The target is the bacterial chemotaxis protein CheX: MNQELVIDKTIVSEFINAVKKVLNITAGEDVKDQVSYLEKSAEIPGEISATIDIEGDLRGKVAVSFARDYARTITSKIIGCDESELSEEDVEEGMGEIVNQVTGKVRTDLWNYGYRFNISIPEIINAPISQIQTYEIIPVHIIVFKANKSMFAVQINVQEKNIL

The starting design is a 92-residue minibinder: DEDEDEEEILELLEELAENSGDPALKVAAWMVYKFLEDDDDEDEDSAEVRAQFDSYSEETQQAVKRLIGKLMMSSDDKMKEKLEELLEAINQ

Co-folded model of the target and the binder:
């Protein structure tokens, strides 16, 4: 199948770099992208996801998806407290913070390349999902990252406006 | 505590390899199955694994990566290590 509808590899690289930097700065986590692939649906692996919409020169949806135990662990590191002190709402807020900071950093870094876009408020999907709703962008990029012994995934379901 | 994860994954891979309607997924499932079925943690010949991977179409190569990525997200630590070995071989 022709895959020419995917976004520029440079934009994918900026997302990967943003994930690495944000998790290092906010949580002291060193993460490594393990594998990236194209998915034929808006499916993302994981148990709990934070999603955010972008609109402008890039448009679409970005998601970060974790196993529940890692979502608690990474949130505890961001906040600086024991995992036992976290409510479920704290975990959801931590996940929203991650996706917000990742997309915010991409927006800042792509500013120098002339990209202008807005970022929504994050939405949390606290259940395994087989599909995150998008209407226009297939296939999507999935990147699986490793953080110590944990894995998490990032979905980049965006396209460049006016790429013609 | 990790033994059941391997059996479940191998069973899933065999099902995909035999019954998937997607030819790329069938080939990918067989490749991953055969790599994991050789249950030694011994050194694999990475050049042989890489050559096999390189012989696949782009579609099949993507199916291999997709399958590995999804399995890494849901597998135990032992299986994750085996999958990392496979990724290392195909990325050489």

The site is a stretch of CheX strands and neighboring loops, met by the binder's fourth and fifth helices. It offers a hydrophobic patch around Pro45, Val144, Met151, Phe152 and Ala153, a strand running from Gln34 to Glu39, and charges at Glu39, Glu43 and Lys146. Every structure and effect described here is computed from predictions of that interface, not measured.

The first mutant, K65P/K80R, is a predicted step backward from the starting design. Proline at 65 only grazes the target's Val35, where lysine rested, and probably strains helix 4. Arg80 stays against target Met151 but drops the hydrogen bond to the Lys149 backbone. Links to CheX's Leu38, Glu39 and Glu43 also break elsewhere. The start remains the incumbent, the design to beat.

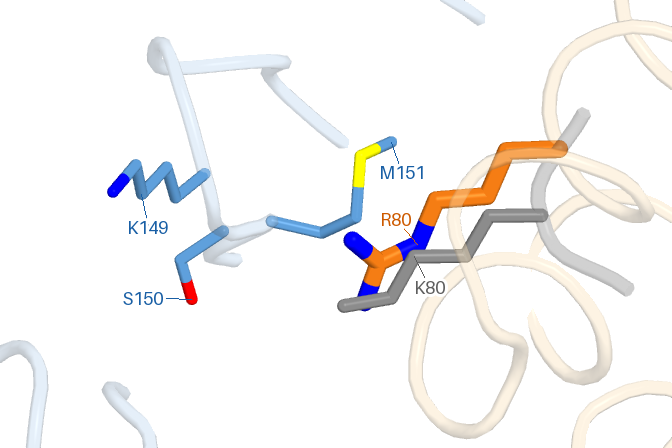
K80R near target Lys149 and Met151, with the old side chain gray, the new one orange and target residues blue. These views use one predicted model apiece and draw its polar contacts as dashes; only those that persist from model to model count as bonds in the text.

R66W/M73Y appears to disfavor binding strongly in the model. Trp66 still lies against target Tyr37, but trades arginine's salt bridge to Glu39 for a hydrogen bond and lets go of the Leu38 backbone. Tyr73 hydrogen-bonds to the backbone of target Ala153 while losing Met151. Bulk at 66 or a hydroxyl in the greasy patch could be responsible.

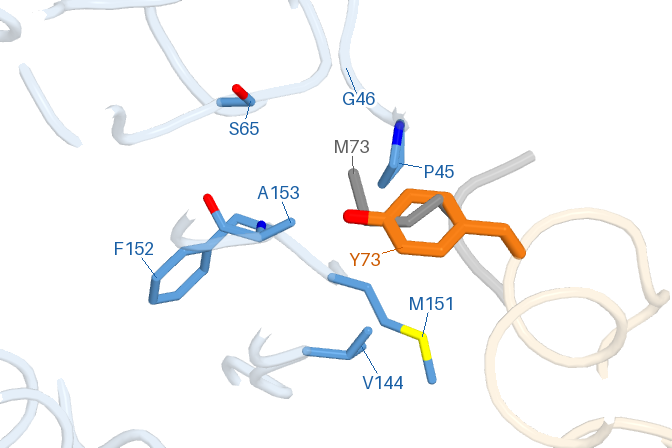
M73Y among target Pro45, Val144, Met151, Phe152 and Ala153.

With K65E/K70L, predicted binding heads sharply downward. Glu65 keeps the contact with target Val35, but Leu70 cannot replace lysine's salt bridges to Glu39 and Glu43, and the binder's hydrogen bonds to the Leu38 backbone disappear. Removing two positive charges and adding a negative one plausibly suits this acidic edge poorly.

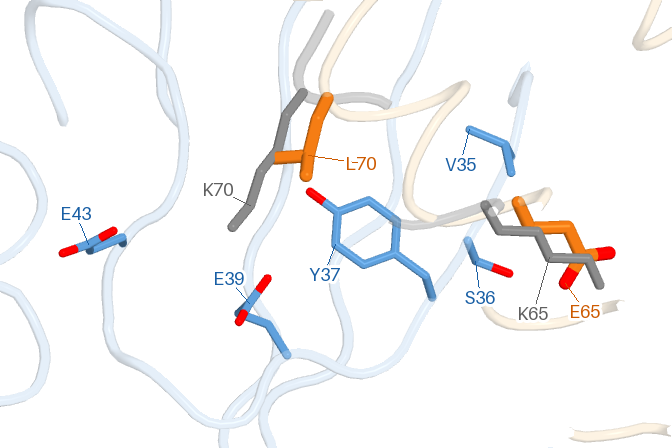
K65E and K70L beside target Val35, Tyr37, Glu39 and Glu43.

In terms of computed binding, E58S/K65M/R66I falls far behind the incumbent. The mutant cannot be placed reliably on CheX, so there are no new contacts to read. Binder Glu58 had no lasting partner, which points suspicion toward the swaps at 65 and 66, facing target Val35 and Tyr37.

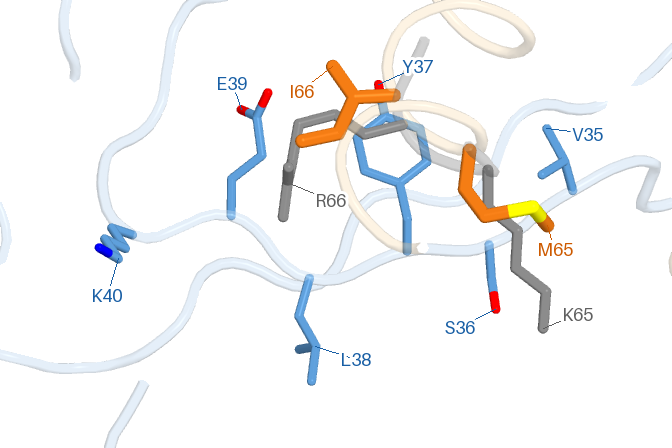
R66I and K65M along the target stretch from Val35 to Lys40.

D3P/E6V/Q62N appears to favor binding in the prediction, and becomes the incumbent. Binder positions 3 and 6 make no regular contact with CheX before or after. Asn62, a shorter amide than glutamine, preserves both the contact with target Leu38 and the hydrogen bond to its backbone. Binder Arg66 actually loses its links to Leu38 and Glu39, so the contacts don't explain the gain.

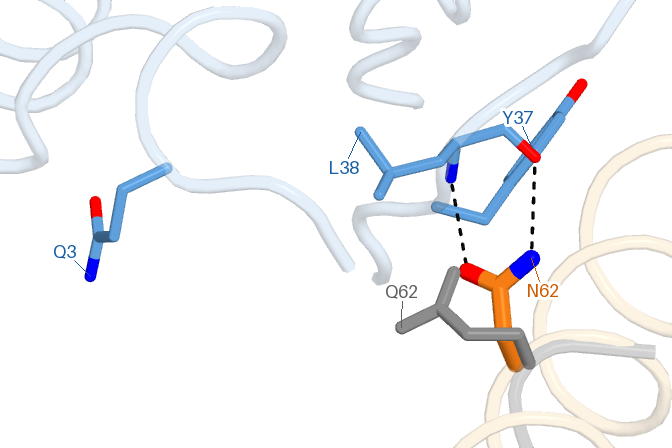
Q62N next to target Tyr37 and Leu38.

For M72D/E84K/L87T, the predicted direction is steeply down, and no trustworthy complex emerges. In the incumbent, Met72 touches target Met151, Glu84 pairs with Lys146, and Leu87 covers Gln34 and Val35. The swaps make two hydrophobic side chains more polar and aim a positive charge at a lysine, any of which could hurt.

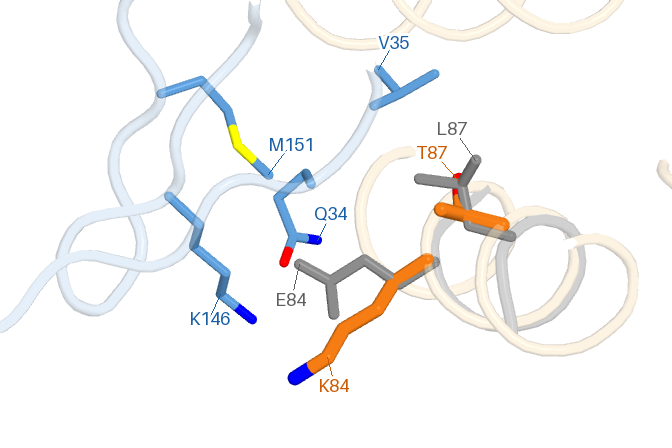
E84K and L87T, laid onto the earlier design's pose, near target Gln34, Val35, Lys146 and Met151.

R66Q/K70S is expected to bind less well than the incumbent. Gln66 holds on to target Tyr37 and adds a hydrogen bond to Glu39. Ser70, short and neutral, gives up lysine's salt bridge to that same glutamate. The new hydrogen bond may be poor payment for the lost charge pair.

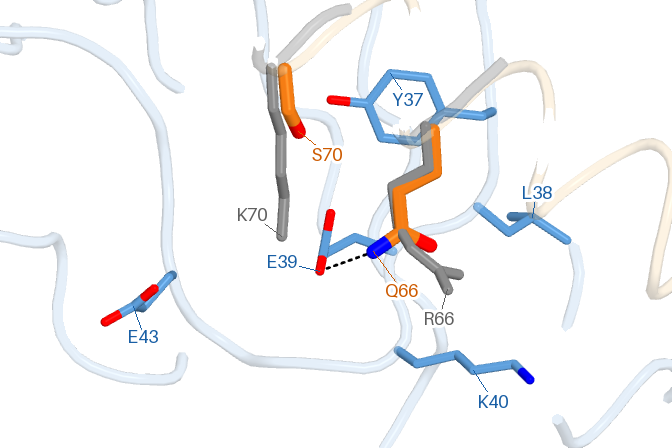
R66Q and K70S facing target Tyr37, Glu39 and Glu43.

Taken together, R66K/M73F/N91H appears binding-neutral in the model, and the incumbent stays. Lys66 forms a salt bridge with target Glu39, while His91 loses asparagine's faint touch on Gln34. Phe73 reaches the same hydrophobic residues as methionine. That suggests the patch can accept a nonpolar ring, though the swaps could be offsetting one another.

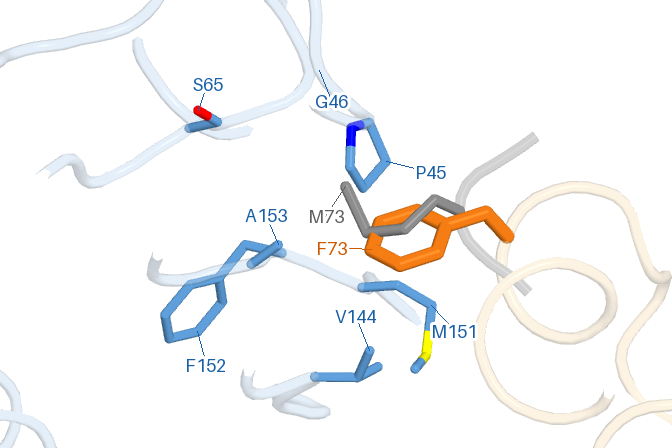
M73F against target Pro45, Val144, Met151, Phe152 and Ala153.

K65R/M73Q sends predicted binding far downward, leaving the binder without a dependable placement. Arginine keeps the charge at 65, though with a broader tip beside target Val35. Glutamine is about methionine's size but would bring a polar amide into the hydrophobic patch. That seems the likelier culprit, although the pair cannot be separated.

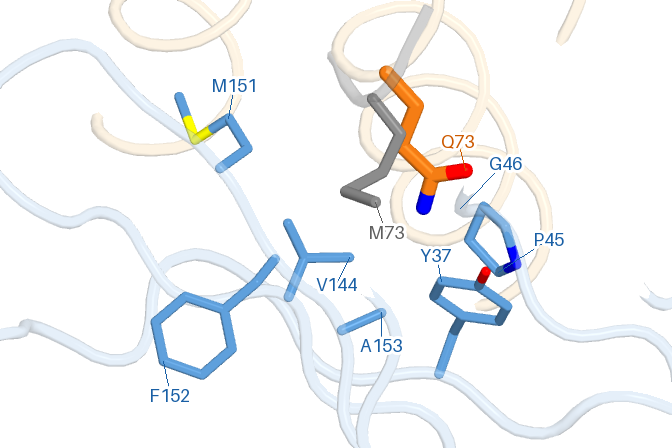
M73Q, laid onto the earlier design's pose, near target Pro45, Val144, Met151 and Phe152.

In modelled binding, K70R/M72R is a long step backward. Again the complex is too uncertain to interpret. Arg70 could in principle inherit lysine's salt bridge to target Glu39. Arg72, however, would replace the hydrophobic contact with target Met151 by a positive charge near Lys146, a plausible source of trouble.

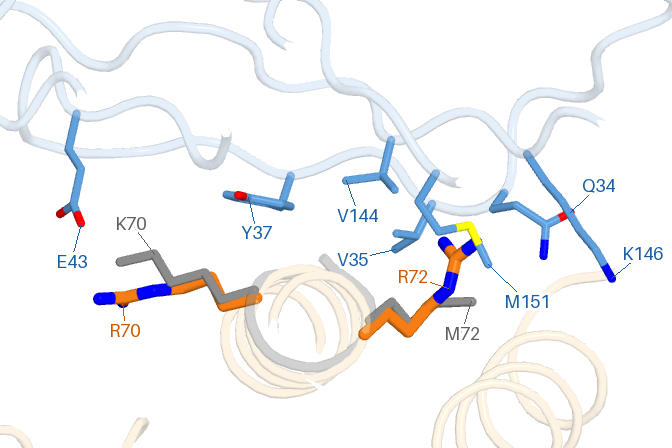
K70R and M72R, laid onto the earlier design's pose, with target Tyr37, Glu43, Lys146 and Met151.

R66F/E84W appears strongly unfavorable for predicted binding, with no convincing docked arrangement. Phenylalanine puts a rigid ring where arginine lay along target Tyr37, and tryptophan removes the acid that paired with target Lys146. Crowding and the missing salt bridge are both reasonable guesses.

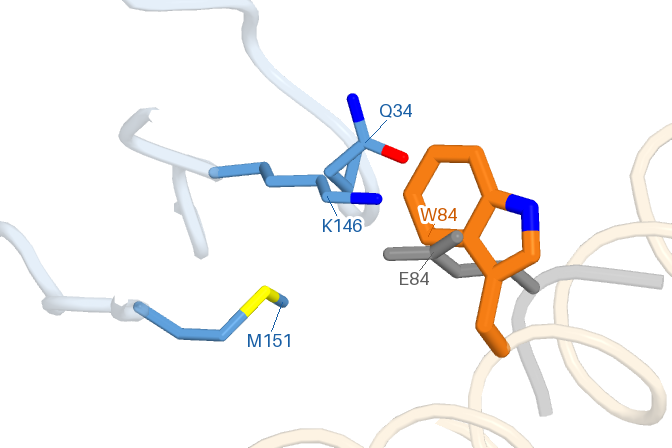
E84W near target Gln34, Lys146 and Met151.

For N62M/R66K, computed binding moves down. Lys66 again bridges to target Glu39. Met62 leans on Tyr37 instead of Leu38, and its side chain cannot supply asparagine's hydrogen bond to the target backbone. Since Lys66 also featured in the neutral mutant, the missing amide is the more likely cost.

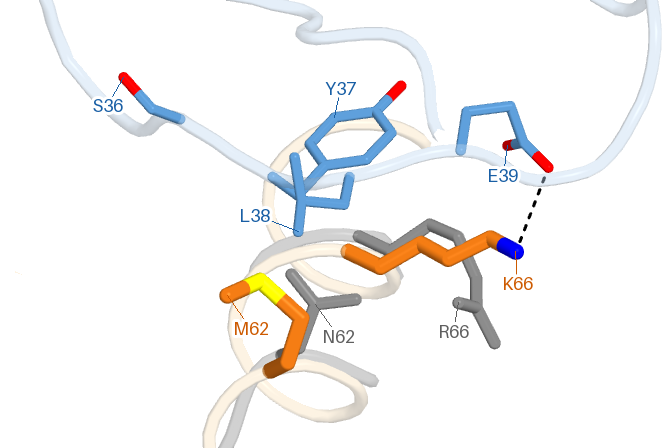
R66K and N62M beside target Tyr37, Leu38 and Glu39.

N62D/R66I/K80R is predicted to bind much worse than the incumbent. Ile66 maintains contact with target Tyr37, and Arg80 gains a hydrogen bond to the Lys149 backbone, but Asp62 disengages from CheX. Aspartate has asparagine's shape without its hydrogen-bond donor, and its charge may be unwelcome near target Glu39.

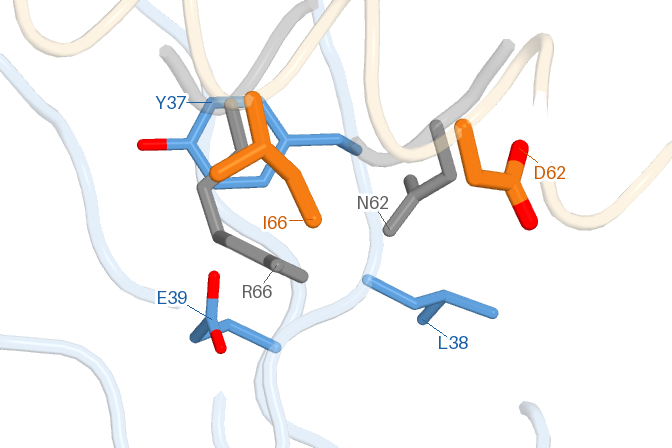
R66I and N62D by target Tyr37, Leu38 and Glu39.

As a pair, R66K/L87K appears to disfavor binding in the model. Lys66 makes its salt bridge to target Glu39, and Lys87 still reaches Gln34 and Val35. Binder Ile68 takes over from Lys65 on Val35, and binder Lys80 bonds to the Lys149 backbone. These contacts don't obviously explain the drop, though a charged lysine may cover valine less comfortably than leucine does.

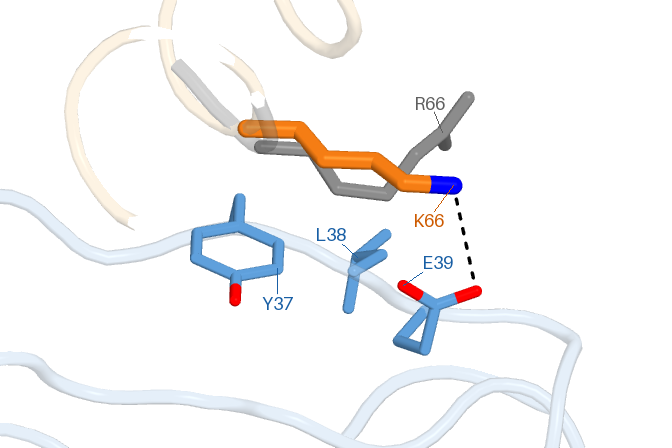
R66K with target Tyr37, Leu38 and Glu39.

With E59D/N62D/K70M, the predicted trend is strongly downward. Asp59 loses a glancing contact with target Lys40, Asp62 again lets go of Leu38, and Met70 merely brushes Tyr37 where lysine paired with Glu39. Binder Lys80 gains its bond to the Lys149 backbone, apparently too little to offset two lost polar anchors.

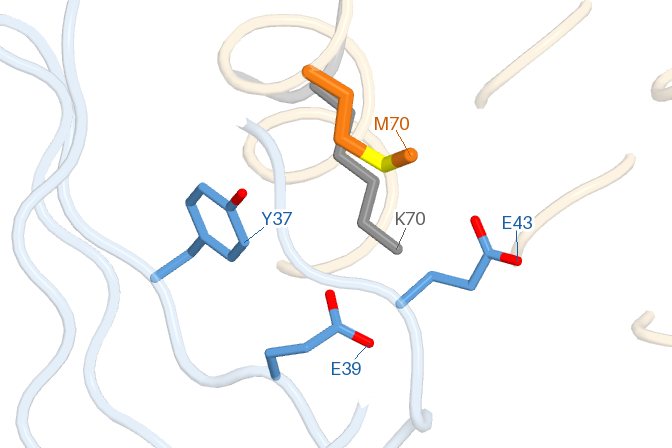
K70M near target Tyr37, Glu39 and Glu43.

In terms of expected binding, R66I/G69I/M73F is a major retreat from the incumbent, and the model finds no credible way to seat it. Phe73 was tolerated earlier, so attention falls on the isoleucines. Binder Gly69 sits close to target Val35, Tyr37 and Val144, where a branched side chain might wedge the helix away. Ile66 could contribute too, having appeared only in poor mutants.

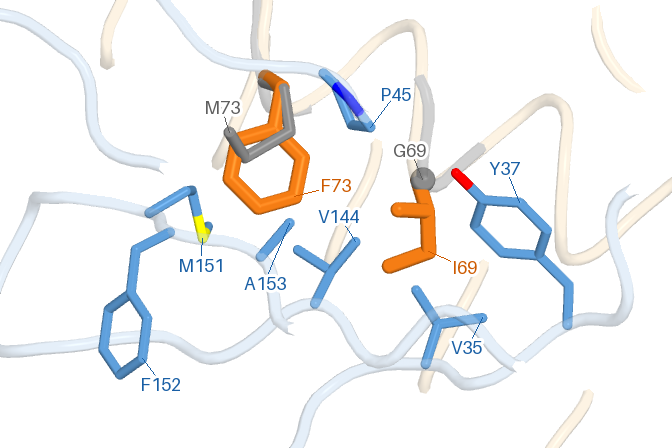
M73F and G69I, laid onto the earlier design's pose, near target Val35, Tyr37, Val144 and Met151.

I9A/R66A appears to favor predicted binding, and takes over as the incumbent. Binder position 9 stays out of the interface. Ala66 still touches target Tyr37 with just a methyl group, while binder Lys70 now also lies against that ring and Lys80 bonds to the Lys149 backbone. A small, helix-friendly residue may let helix 4 settle more snugly, though an indirect effect of I9A cannot be excluded.

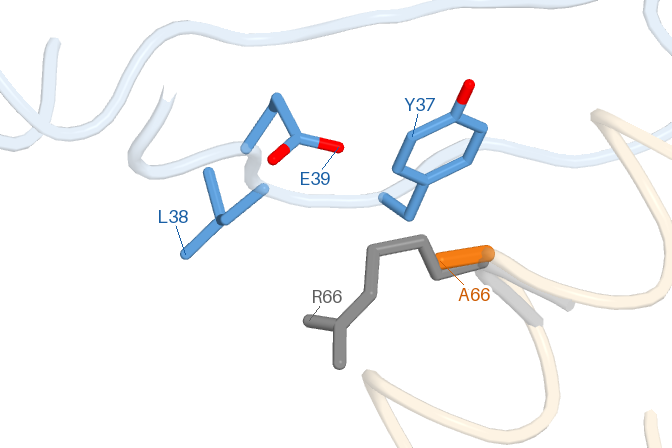
R66A beside target Tyr37, Leu38 and Glu39.

That mutant is the best overall. It carries D3P/E6V/I9A/Q62N/R66A, has a confidently modelled interface, and is predicted to bind better than the start.

Its sequence is: DEPEDVEEALELLEELAENSGDPALKVAAWMVYKFLEDDDDEDEDSAEVRAQFDSYSEETQNAVKALIGKLMMSSDDKMKEKLEELLEAINQ

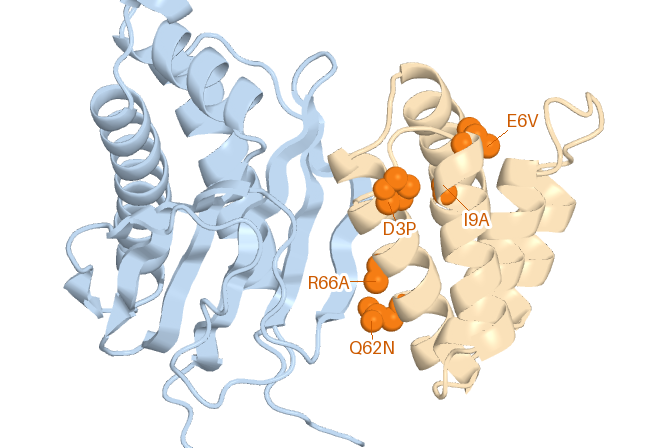
The whole final complex, with CheX pale blue, the binder pale orange and side chains that differ from the start as orange spheres.

Because every mutant combines swaps, what CheX wants at each position is an inference. The predictions favor a hydrophobic core: methionine, or perhaps phenylalanine, at binder position 73 on the patch around target Pro45 and Phe152, Met72 against Met151, and Leu87 over Gln34 and Val35. Mutants bringing polar or charged groups to these positions all fare worse.

Along helix 4, they favor a neutral amide at 62 to hydrogen-bond with the target's Leu38 backbone, lysine at 65 beside Val35, alanine at 66 against Tyr37, and the original glycine at 69. Lysine at 70 supplies salt bridges to target Glu39 and Glu43. On helix 5, the best design pairs Glu84 with target Lys146 and Asp77 with Lys149, while Lys80 bonds to the Lys149 backbone.

The predictions argue against an acid at 62, aromatic or branched side chains at 66, added bulk at 69, and removing the charge at 70 or 84. An extra salt bridge is no guarantee either: lysine at 66 reaches target Glu39 every time, yet no mutant carrying it beats the incumbent.